# Shaping a minibinder against an S1 motif protein

Our target is an S1 motif domain-containing protein from Actinomycetes, or possibly one domain of it.

Here is its sequence: MDVVVEVGGWEHECCGDAIERNQLVDVRCIRYVGPDGLLRLAESRHGGLDVPADQRIRGRVTEIRVVQAGGVTQAVLRVPSGQALRGFGDDDDGHLEDPWTGDVVPSATSEFLVTVRTSRR

And here is our starting minibinder, 76 residues long: GPEIPVRDPREAYIEGNKFVVVDKDGRRQEIPLSDEAVKMLKDFFEDNFKVDITDKNLPISYVFLAMRMYDRWIAQ

In silico complex, binder last:
């Protein structure tokens, strides 16, 4: 079963590790309904508190997309670490790459959609 | 903003027309909000979670979600 986890923003830029395709992940999420009426899962790294909409997602990353202006998404090879996205990465400048061509993908946001293949329903 | 994020945040809340984030060392970071942004965030959190996002006692994870919703849907 594939679920989409939103990774980014203040949660990730603060303290987030890089995420790569095929990586095994274990993330805590908050469920919410977006302004578009769709059910969404947002990674919550600082949510050491229990909230009613809390959900844990475990599985293998199968796809990563960056959210661009206008809500359009584009496939990328990885989510850079929060430190790299802010320009503080040592050997990582935080640029994004197309996973098939290697071309640089312009980053319009620090919001990513990470598809996780889980064994659960 | 271009500011360095608060490391190891202890508190986060909306106060009047701003987000406030405070780390373990007491360093404070403020992000201004318009009246319209506060209203949109209040409506969003009432609809989703039945909470008032301006209540300072909310879990920090709700406030960080509010900051992301602001950046993604409101500030655009």
């Amino acid at each position: 079963m594939d679920v989409v986890v939103e990774v980014g923003g203040w949660e990730h830029e603060c303290c987030g590790d890089a995420i790569e395709r095929n990586q095994l992940v274990d993330v805590r999420c908050i469920r919410y309904v977006g302004p578009d009426g769709l059910l969404r899962l947002a990674e919550s790294r600082h949510g050491g508190l229990d909230v009613p909409a809390d959900q844990r997602i475990r599985g293998r990353v199968t796809e990563i997309r960056v959210v661009q202006a206008g809500g359009v998404t584009q496939a990328v090879l990885r989510v850079p670490s929060g430190q790299a996205l802010r320009g503080f990465g040592d050997d990582d400048d935080g640029h994004l790459e197309d996973p098939w061509t290697g071309d640089v993908v312009p980053s319009a946001t620090s919001e990513f959609l990470v598809t996780v293949r889980t064994s659960r329903r | 903003g271009p500011e360095i994020p608060v490391r190891d945040p202890r508190e986060a809340y909306i106060e009047g027309n701003k987000f406030v984030v405070v780390d373990k060392d007491g360093r404070r970071q403020e992000i201004p909000l318009s009246d319209e942004a506060v209203k949109m965030l209040k409506d969003f959190f009432e609809d989703n979670f039945k909470v008032d996002i301006t209540d300072k006692n909310l879990p920090i994870s709700y406030v960080f979600l509010a900051m992301r919703m602001y950046d993604r849907w409101i500030a655009q």

The site on the target spans a helical stretch carrying Trp10 and Glu11, strands presenting Glu6, Ile30, Tyr32 and Glu111, and loops bearing Pro35, His46 and Val51. Every structure and outcome here comes from computational prediction rather than measurement. Swaps are always in the binder, and each variant is built on the best design so far, which changes only when a variant beats it.

## 1. Pro9→Leu + Asp71→Arg

We begin with Pro9, a loop residue resting on target His46, and Asp71, which hydrogen-bonds to target Trp10 from the binder's second helix. The binder bearing these swaps is predicted to perform about like the starting design, so we keep the original.

Leu9 lies against target Trp10, while Arg71 forms a salt bridge with target Glu13. The new contacts may simply offset the lost ones.

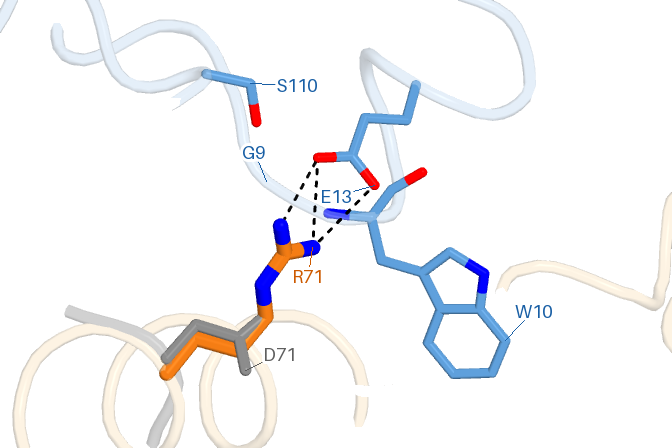
Asp71→Arg is shown near target Trp10 and Glu13, with the old side chain gray, the new one orange and the target's residues blue. Here and below, any dashes link polar atoms that lie close in one sampled model; the text follows the consensus of the predictions, so the two can differ.

## 2. Pro5→Ser + Gln29→Ser

Pro5, in a loop, touches target Arg86, and Gln29, on the third strand, touches target Trp10. With two serines in place, the target is predicted to be engaged about as well as before, and we keep neither.

Ser5 only grazes target Arg86, and Ser29 has no lasting partner, so the original contacts seem dispensable.

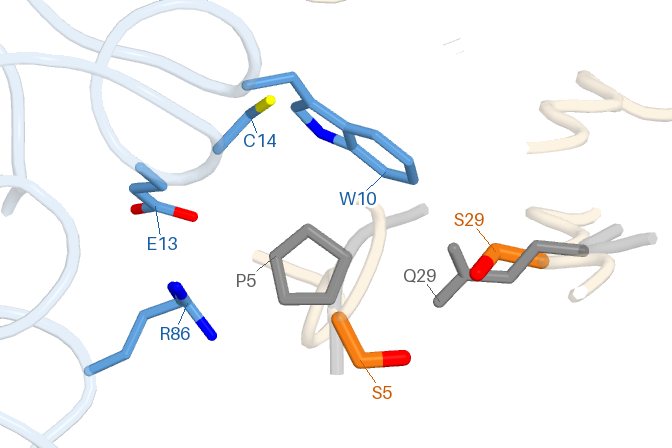
Pro5→Ser + Gln29→Ser is shown with target Trp10 and Arg86.

## 3. Pro5→Lys + Trp73→Tyr

Again we replace Pro5 beside target Arg86, now together with Trp73, which leans on target Pro35 from the second helix. Predicted binding increases, and this becomes the best design so far.

Lys5 finds no stable partner, while Tyr73 keeps the proline contact. Binder Arg72 gains a hydrogen bond to target Tyr32, and binder Ile4 reaches target Trp10. Perhaps the smaller ring lets its neighbor settle, though either swap could be responsible.

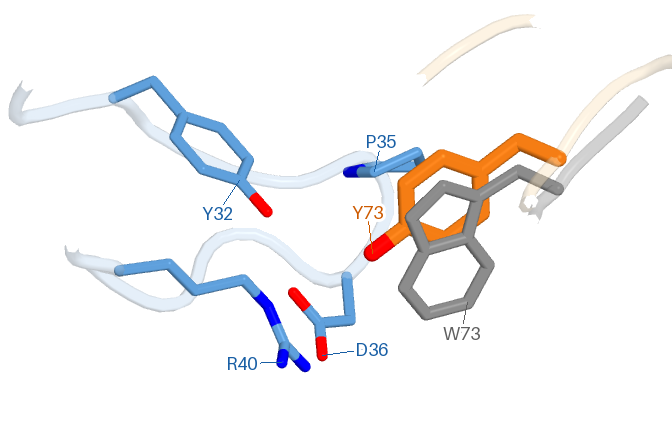
Trp73→Tyr is shown with target Tyr32, Pro35 and Arg40.

## 4. Phe44→Leu + Leu65→Ile + Arg72→Gly

All three residues meet target Tyr32, Phe44 from the first helix and the others from the second. Leu65 also touches target Ile30, and Arg72 pairs with target Glu6 and Glu111. These swaps render the binder far less potent in the prediction.

Leu44 touches target Pro35, Ile65 keeps only target Ile30, and Gly72 holds nothing. Uncovering the tyrosine and losing the salt bridges probably both hurt.

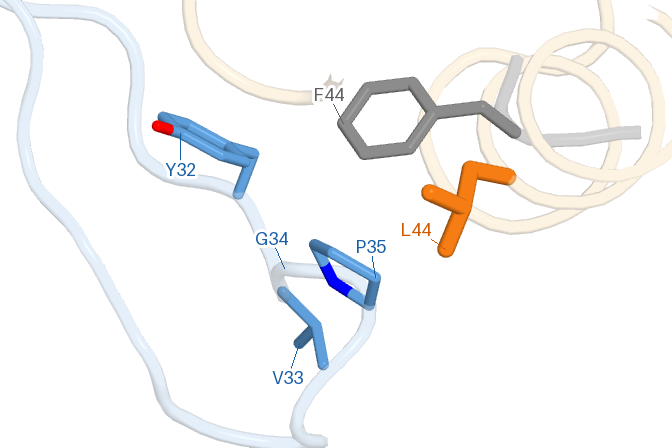
Phe44→Leu is shown with target Tyr32 and Pro35.

## 5. Ile4→Met + Phe64→Val

Loop residue Ile4 touches target Trp10, while Phe64, on the second helix, sits among target Trp10, Glu11 and His46. This variant is predicted to underperform the best design so far.

Met4 loses its hold, and Val64 reaches only target Glu11. Valine is likely too short to span the two target rings, although the methionine may share the blame.

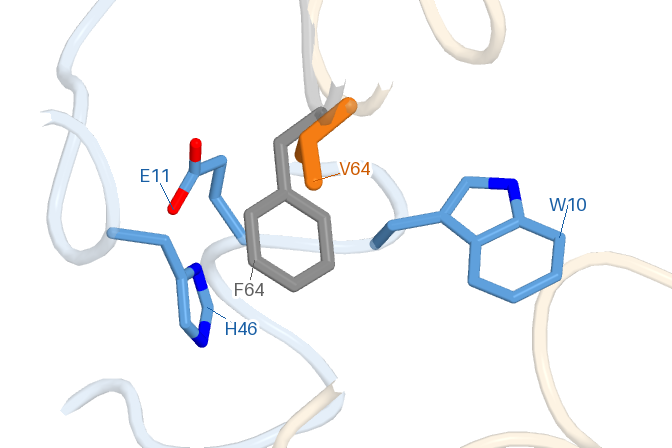
Phe64→Val is shown with target Trp10, Glu11 and His46.

## 6. Phe44→Ile + Phe64→Arg

Here we change Phe44, on target Tyr32, and Phe64, among target Trp10, Glu11 and His46. With these swaps in place, modelled engagement is far worse.

The binder has no reliable placement, so we cannot read new contacts. Removing aromatic packing from two patches at once is a plausible cause.

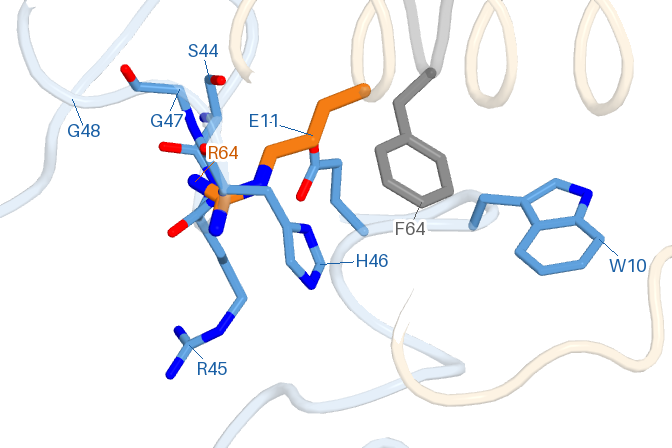
Phe64→Arg is laid onto the earlier design's pose, beside target Trp10, Glu11 and His46.

## 7. Ile4→Phe + Pro59→His

Ile4 rests on target Trp10, and Pro59, just before the second helix, lies against target Asp50 and Val51. The computed change in binding is a decrease.

Phe4 still touches the tryptophan, but His59 moves to target Leu49. A compact, rigid proline may fit this loop better, though its effect is not isolated.

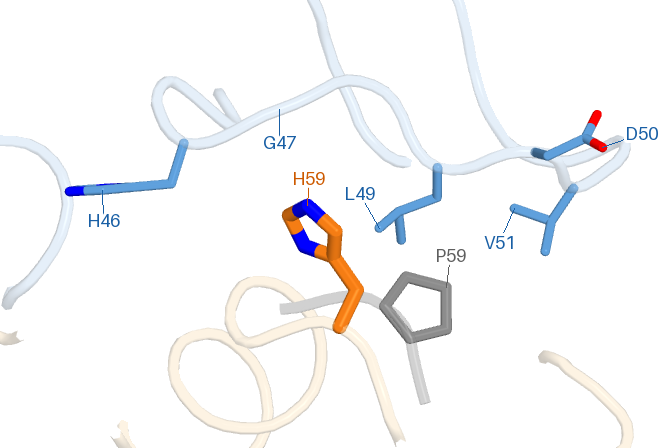
Pro59→His is shown with target Leu49, Asp50 and Val51.

## 8. Val6→Gly + Phe64→Tyr

Loop residue Val6 only brushes target Trp10, whereas Phe64 presses against target Trp10, Glu11 and His46. The pair makes the binder more potent in the prediction, and we carry both swaps forward.

Gly6 remains marginal, and Tyr64 keeps the same partners, so contacts alone don't explain the gain. Tyrosine preserves the ring and adds a hydroxyl, which may suit these partly polar surroundings.

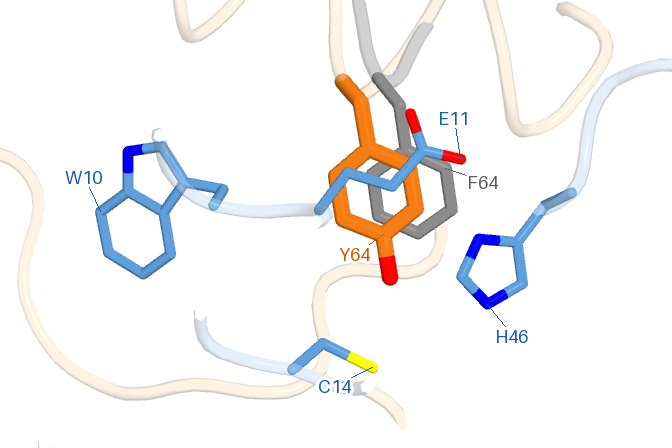
Phe64→Tyr is shown with target Trp10, Glu11 and His46.

## 9. Met69→Glu + Arg72→Thr

On the second helix, Met69 covers target Tyr32, while Arg72 hydrogen-bonds to it and pairs with target Glu6 and Glu111. The resulting binder is predicted to fall far below the best design so far.

Glu69 scarcely reaches target Tyr32, and Thr72 merely skims target Glu111. Removing a positive charge and adding a negative one near these acids is probably costly.

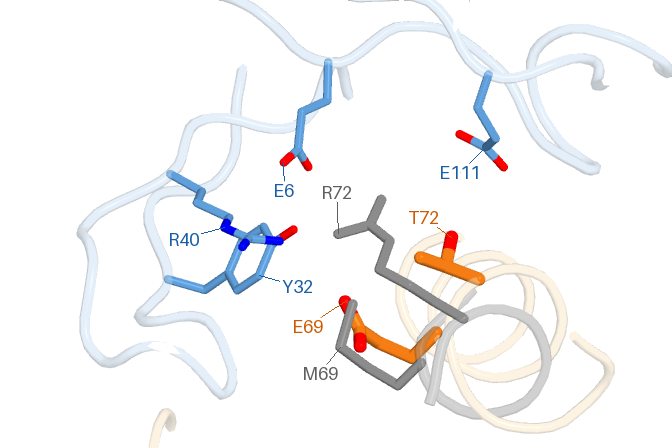
Met69→Glu + Arg72→Thr is shown with target Glu6, Tyr32 and Glu111.

## 10. Leu65→Ala + Met67→Phe

Staying on that helix, Leu65 contacts target Tyr32, and Met67 contacts target Trp10. With these swaps, the target is expected to be engaged far less well.

No dependable arrangement emerges for the complex. Alanine may leave a gap, or the stiff phenylalanine may crowd the tryptophan, but we cannot tell which.

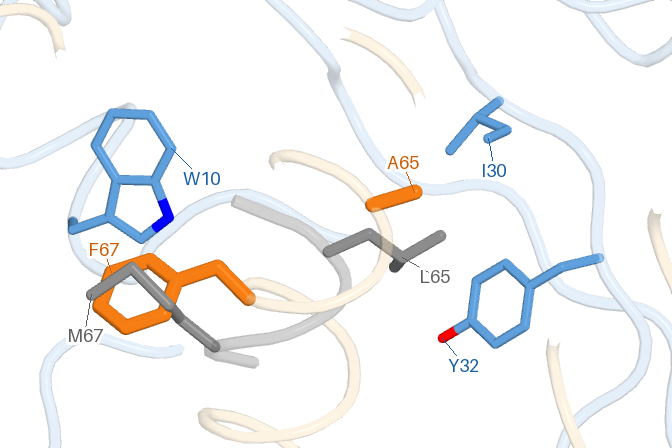
Leu65→Ala + Met67→Phe is shown with target Trp10, Ile30 and Tyr32.

## 11. Pro9→Ala + Asp71→Thr

Pro9 now only grazes target Trp10, while Asp71 still hydrogen-bonds to it. Predicted binding drops sharply.

Ala9 makes no lasting contact, and Thr71 just brushes target Glu111. Remember that variant 1 gives up the same hydrogen bond at no apparent cost, so that loss is an incomplete explanation. The difference may be that these replacements offer little in return.

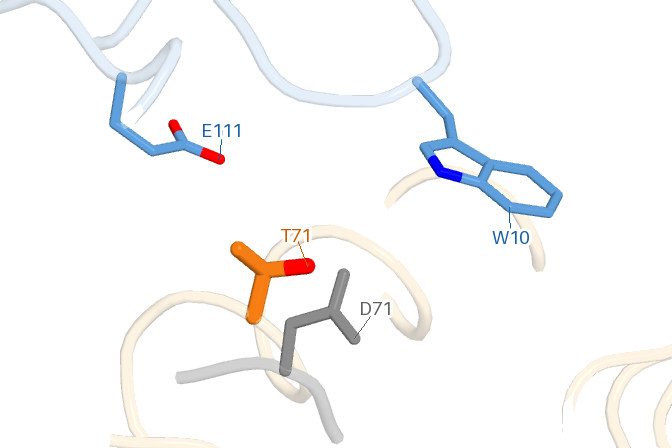
Asp71→Thr is shown with target Trp10 and Glu111.

## 12. Tyr64→Leu + Arg72→Phe

Tyr64 sits among target Trp10, Glu11 and His46, and Arg72 links target Glu6, Glu111 and Tyr32. These swaps leave the binder with far lower predicted potency.

Leu64 keeps the same neighbors, without a ring to offer them. Phe72 lies against target Val67 and Glu111 but cannot form salt bridges, which likely explains part of the loss.

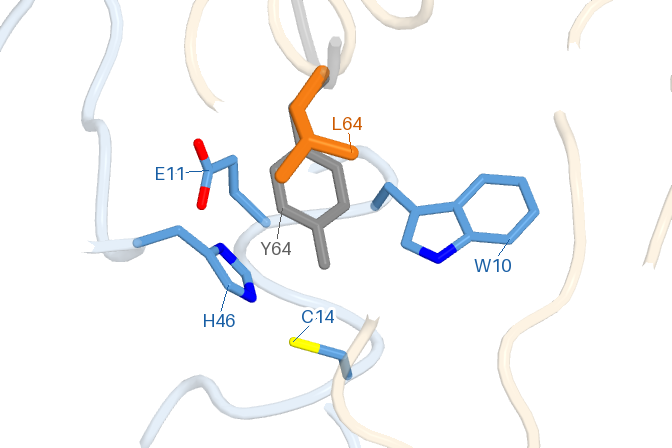
Tyr64→Leu is shown with target Trp10, Glu11 and His46.

## 13. Gly6→Ala + Leu65→Ile + Arg68→Tyr

Gly6 skims target Trp10, and Leu65 touches target Tyr32. Arg68, on the second helix, pairs with target Glu111 and hydrogen-bonds to the backbone of target Gly8. This binder is predicted to underperform the best design so far by a wide margin.

Ala6 stays peripheral, and Ile65 turns to target Ile30. Tyr68 hydrogen-bonds to target Glu6 and touches target Tyr32 and Ala42. Those contacts apparently cannot make up for the missing charge, the altered packing at 65, or both.

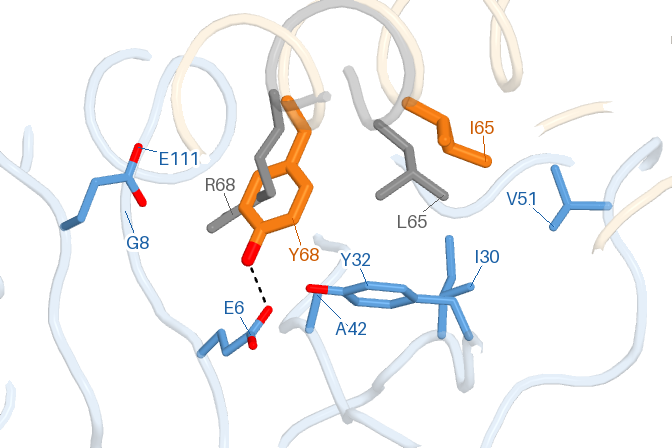
Leu65→Ile + Arg68→Tyr is shown with target Glu6, Ile30, Tyr32 and Glu111.

## 14. Arg7→Trp + Arg68→Lys + Tyr73→Leu

Loop residue Arg7 lies against target Phe88 and the similarly charged Arg86. Arg68 holds target Gly8 and Glu111, and Tyr73 rests on target Pro35. With all three swaps in place, predicted engagement is worse.

The binder shifts. Trp7 spreads over target Trp10, Glu13, Cys14 and Arg86, Lys68 pairs with target Glu11, and Leu73 keeps the proline contact. The shift costs contacts with target His46 and Asp50, which may explain the decline.

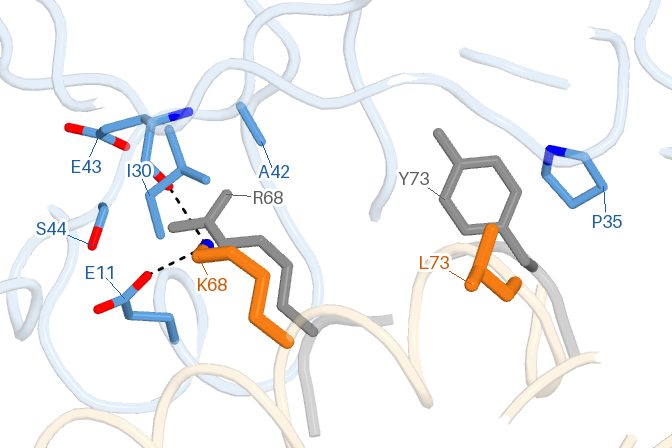
Arg68→Lys + Tyr73→Leu is shown near target Glu11, Pro35 and Glu43, with the old binder laid onto the new pose.

## 15. Pro59→His + Leu65→Tyr

Pro59 meets target Asp50 and Val51, and Leu65 meets target Tyr32. Computed binding shows a large decrease.

His59 now touches target Gly48, while Tyr65 reaches target Ile30, Tyr32, Ala42 and Leu49. The binder moves, and its Ile60 leaves target His46. A bulkier side chain may gain neighbors while pushing the helix out of place.

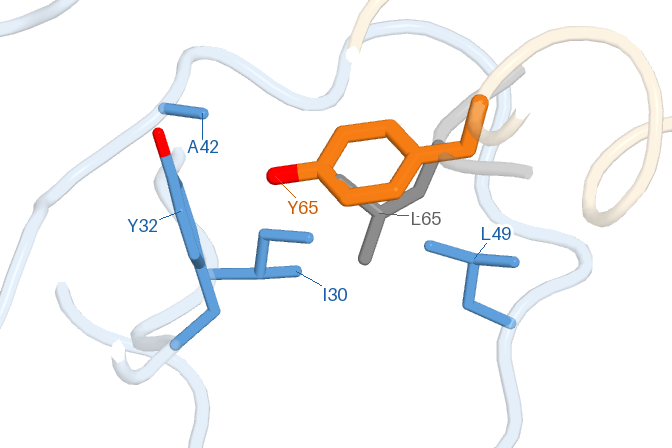
Leu65→Tyr is shown with target Ile30, Tyr32, Ala42 and Leu49.

## 16. Lys50→Gly + Tyr64→Phe

Lys50 sits in a loop with no regular target partner, while Tyr64 contacts target Trp10, Glu11 and His46. The swaps are predicted to make the binder less potent.

Gly50 stays unengaged and Phe64 keeps those neighbors, but binder Ile4 and Asp71 lose target Trp10. This hints that the hydroxyl helps, although glycine could also loosen its loop.

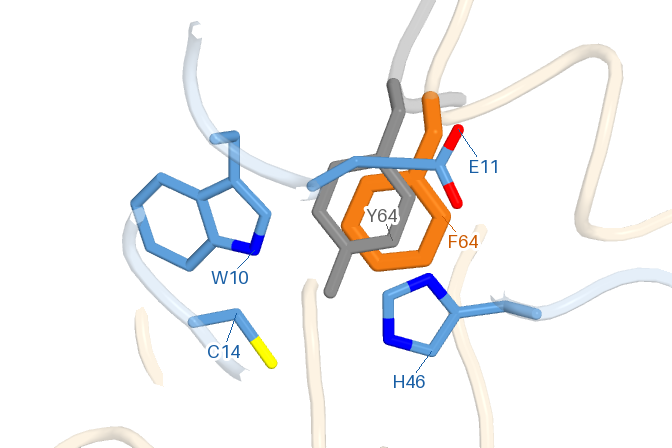
Tyr64→Phe is shown with target Trp10, Glu11, Cys14 and His46.

## 17. Asp8→Glu + Arg68→Lys + Met69→Ile

Loop residue Asp8 has no stable target contact, Arg68 holds target Gly8 and Glu111, and Met69 covers target Tyr32. The binder bearing these swaps is predicted to outperform the best design so far, and takes its place.

Glu8 remains unengaged, and Ile69 stays on the tyrosine. Lys68 pairs with both target Glu6 and Glu111 while lying along target Tyr32 and Ala42. That blend of charge and packing may help, but lysine takes other partners in variant 14, so context seems to matter.

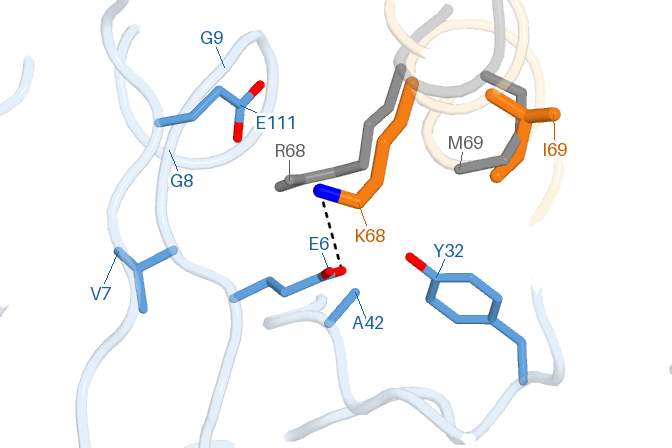
Arg68→Lys + Met69→Ile is shown with target Glu6, Tyr32, Ala42 and Glu111.

## 18. Ile4→Leu + Phe44→Leu

Ile4 touches target Trp10, and Phe44 now spans target Tyr32 and Pro35. With two leucines in place, the target is predicted to be engaged less well.

Leu4 hardly reaches the tryptophan, and Leu44 keeps only the proline. Both swaps preserve hydrophobic character, suggesting that shape and reach matter too.

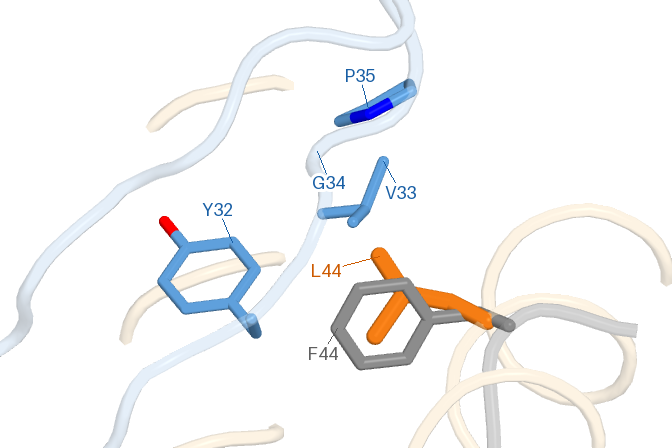
Phe44→Leu is shown with target Tyr32, Val33 and Pro35.

## 19. Phe49→Ser + Tyr64→Phe

Phe49, on the first helix, lies against target Ile30 and Ala53. Tyr64 touches target Trp10, Glu11 and His46, and now hydrogen-bonds to that histidine. Predicted binding decreases.

Ser49 loses touch with the target, and Phe64 keeps its packing without the hydrogen bond. Either loss could account for the result.

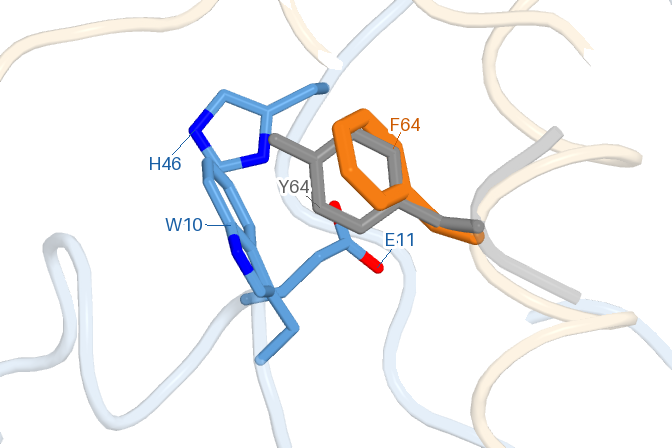
Tyr64→Phe is shown with target Trp10, Glu11 and His46.

## What this target wants

The best design overall is variant 17, predicted to bind far better than the start. It carries Pro5→Lys + Val6→Gly + Asp8→Glu + Phe64→Tyr + Arg68→Lys + Met69→Ile + Trp73→Tyr.

Here is its sequence: GPEIKGREPREAYIEGNKFVVVDKDGRRQEIPLSDEAVKMLKDFFEDNFKVDITDKNLPISYVYLAMKIYDRYIAQ

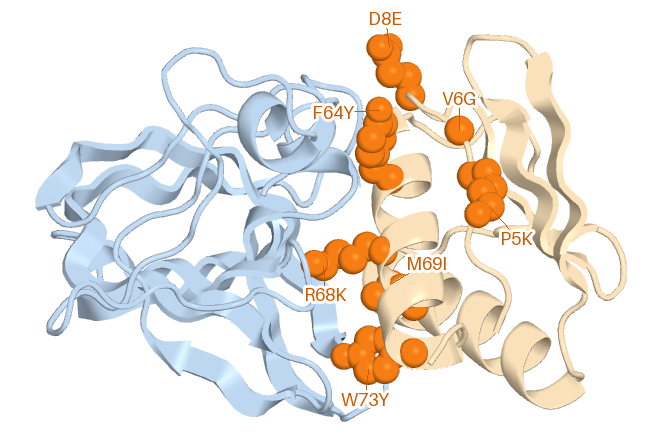
The whole final complex is shown with the target pale blue, the binder pale orange and the side chains that differ from the start as orange spheres.

Because the swaps always come in groups, our lessons about single positions are inferences. The predictions favor an interface carried by the binder's second helix. They prefer tyrosine at 64, with its ring against target Trp10 and His46 and a hydrogen bond to the histidine. They also prefer long, positive side chains at 68 and 72, here lysine and arginine, facing target Glu6 and Glu111.

Around target Tyr32 and Pro35, they favor closely fitted packing from binder Phe44, Leu65, Ile69 and Tyr73. They also support keeping binder Ile4, Met67 and Asp71 on target Trp10, binder Phe49 on target Ile30, and binder Pro59 on target Val51.

What the predictions disfavor is losing the charge at 68 or 72, removing the rings at 44 or 64, reshaping Leu65, or placing an acid at 69.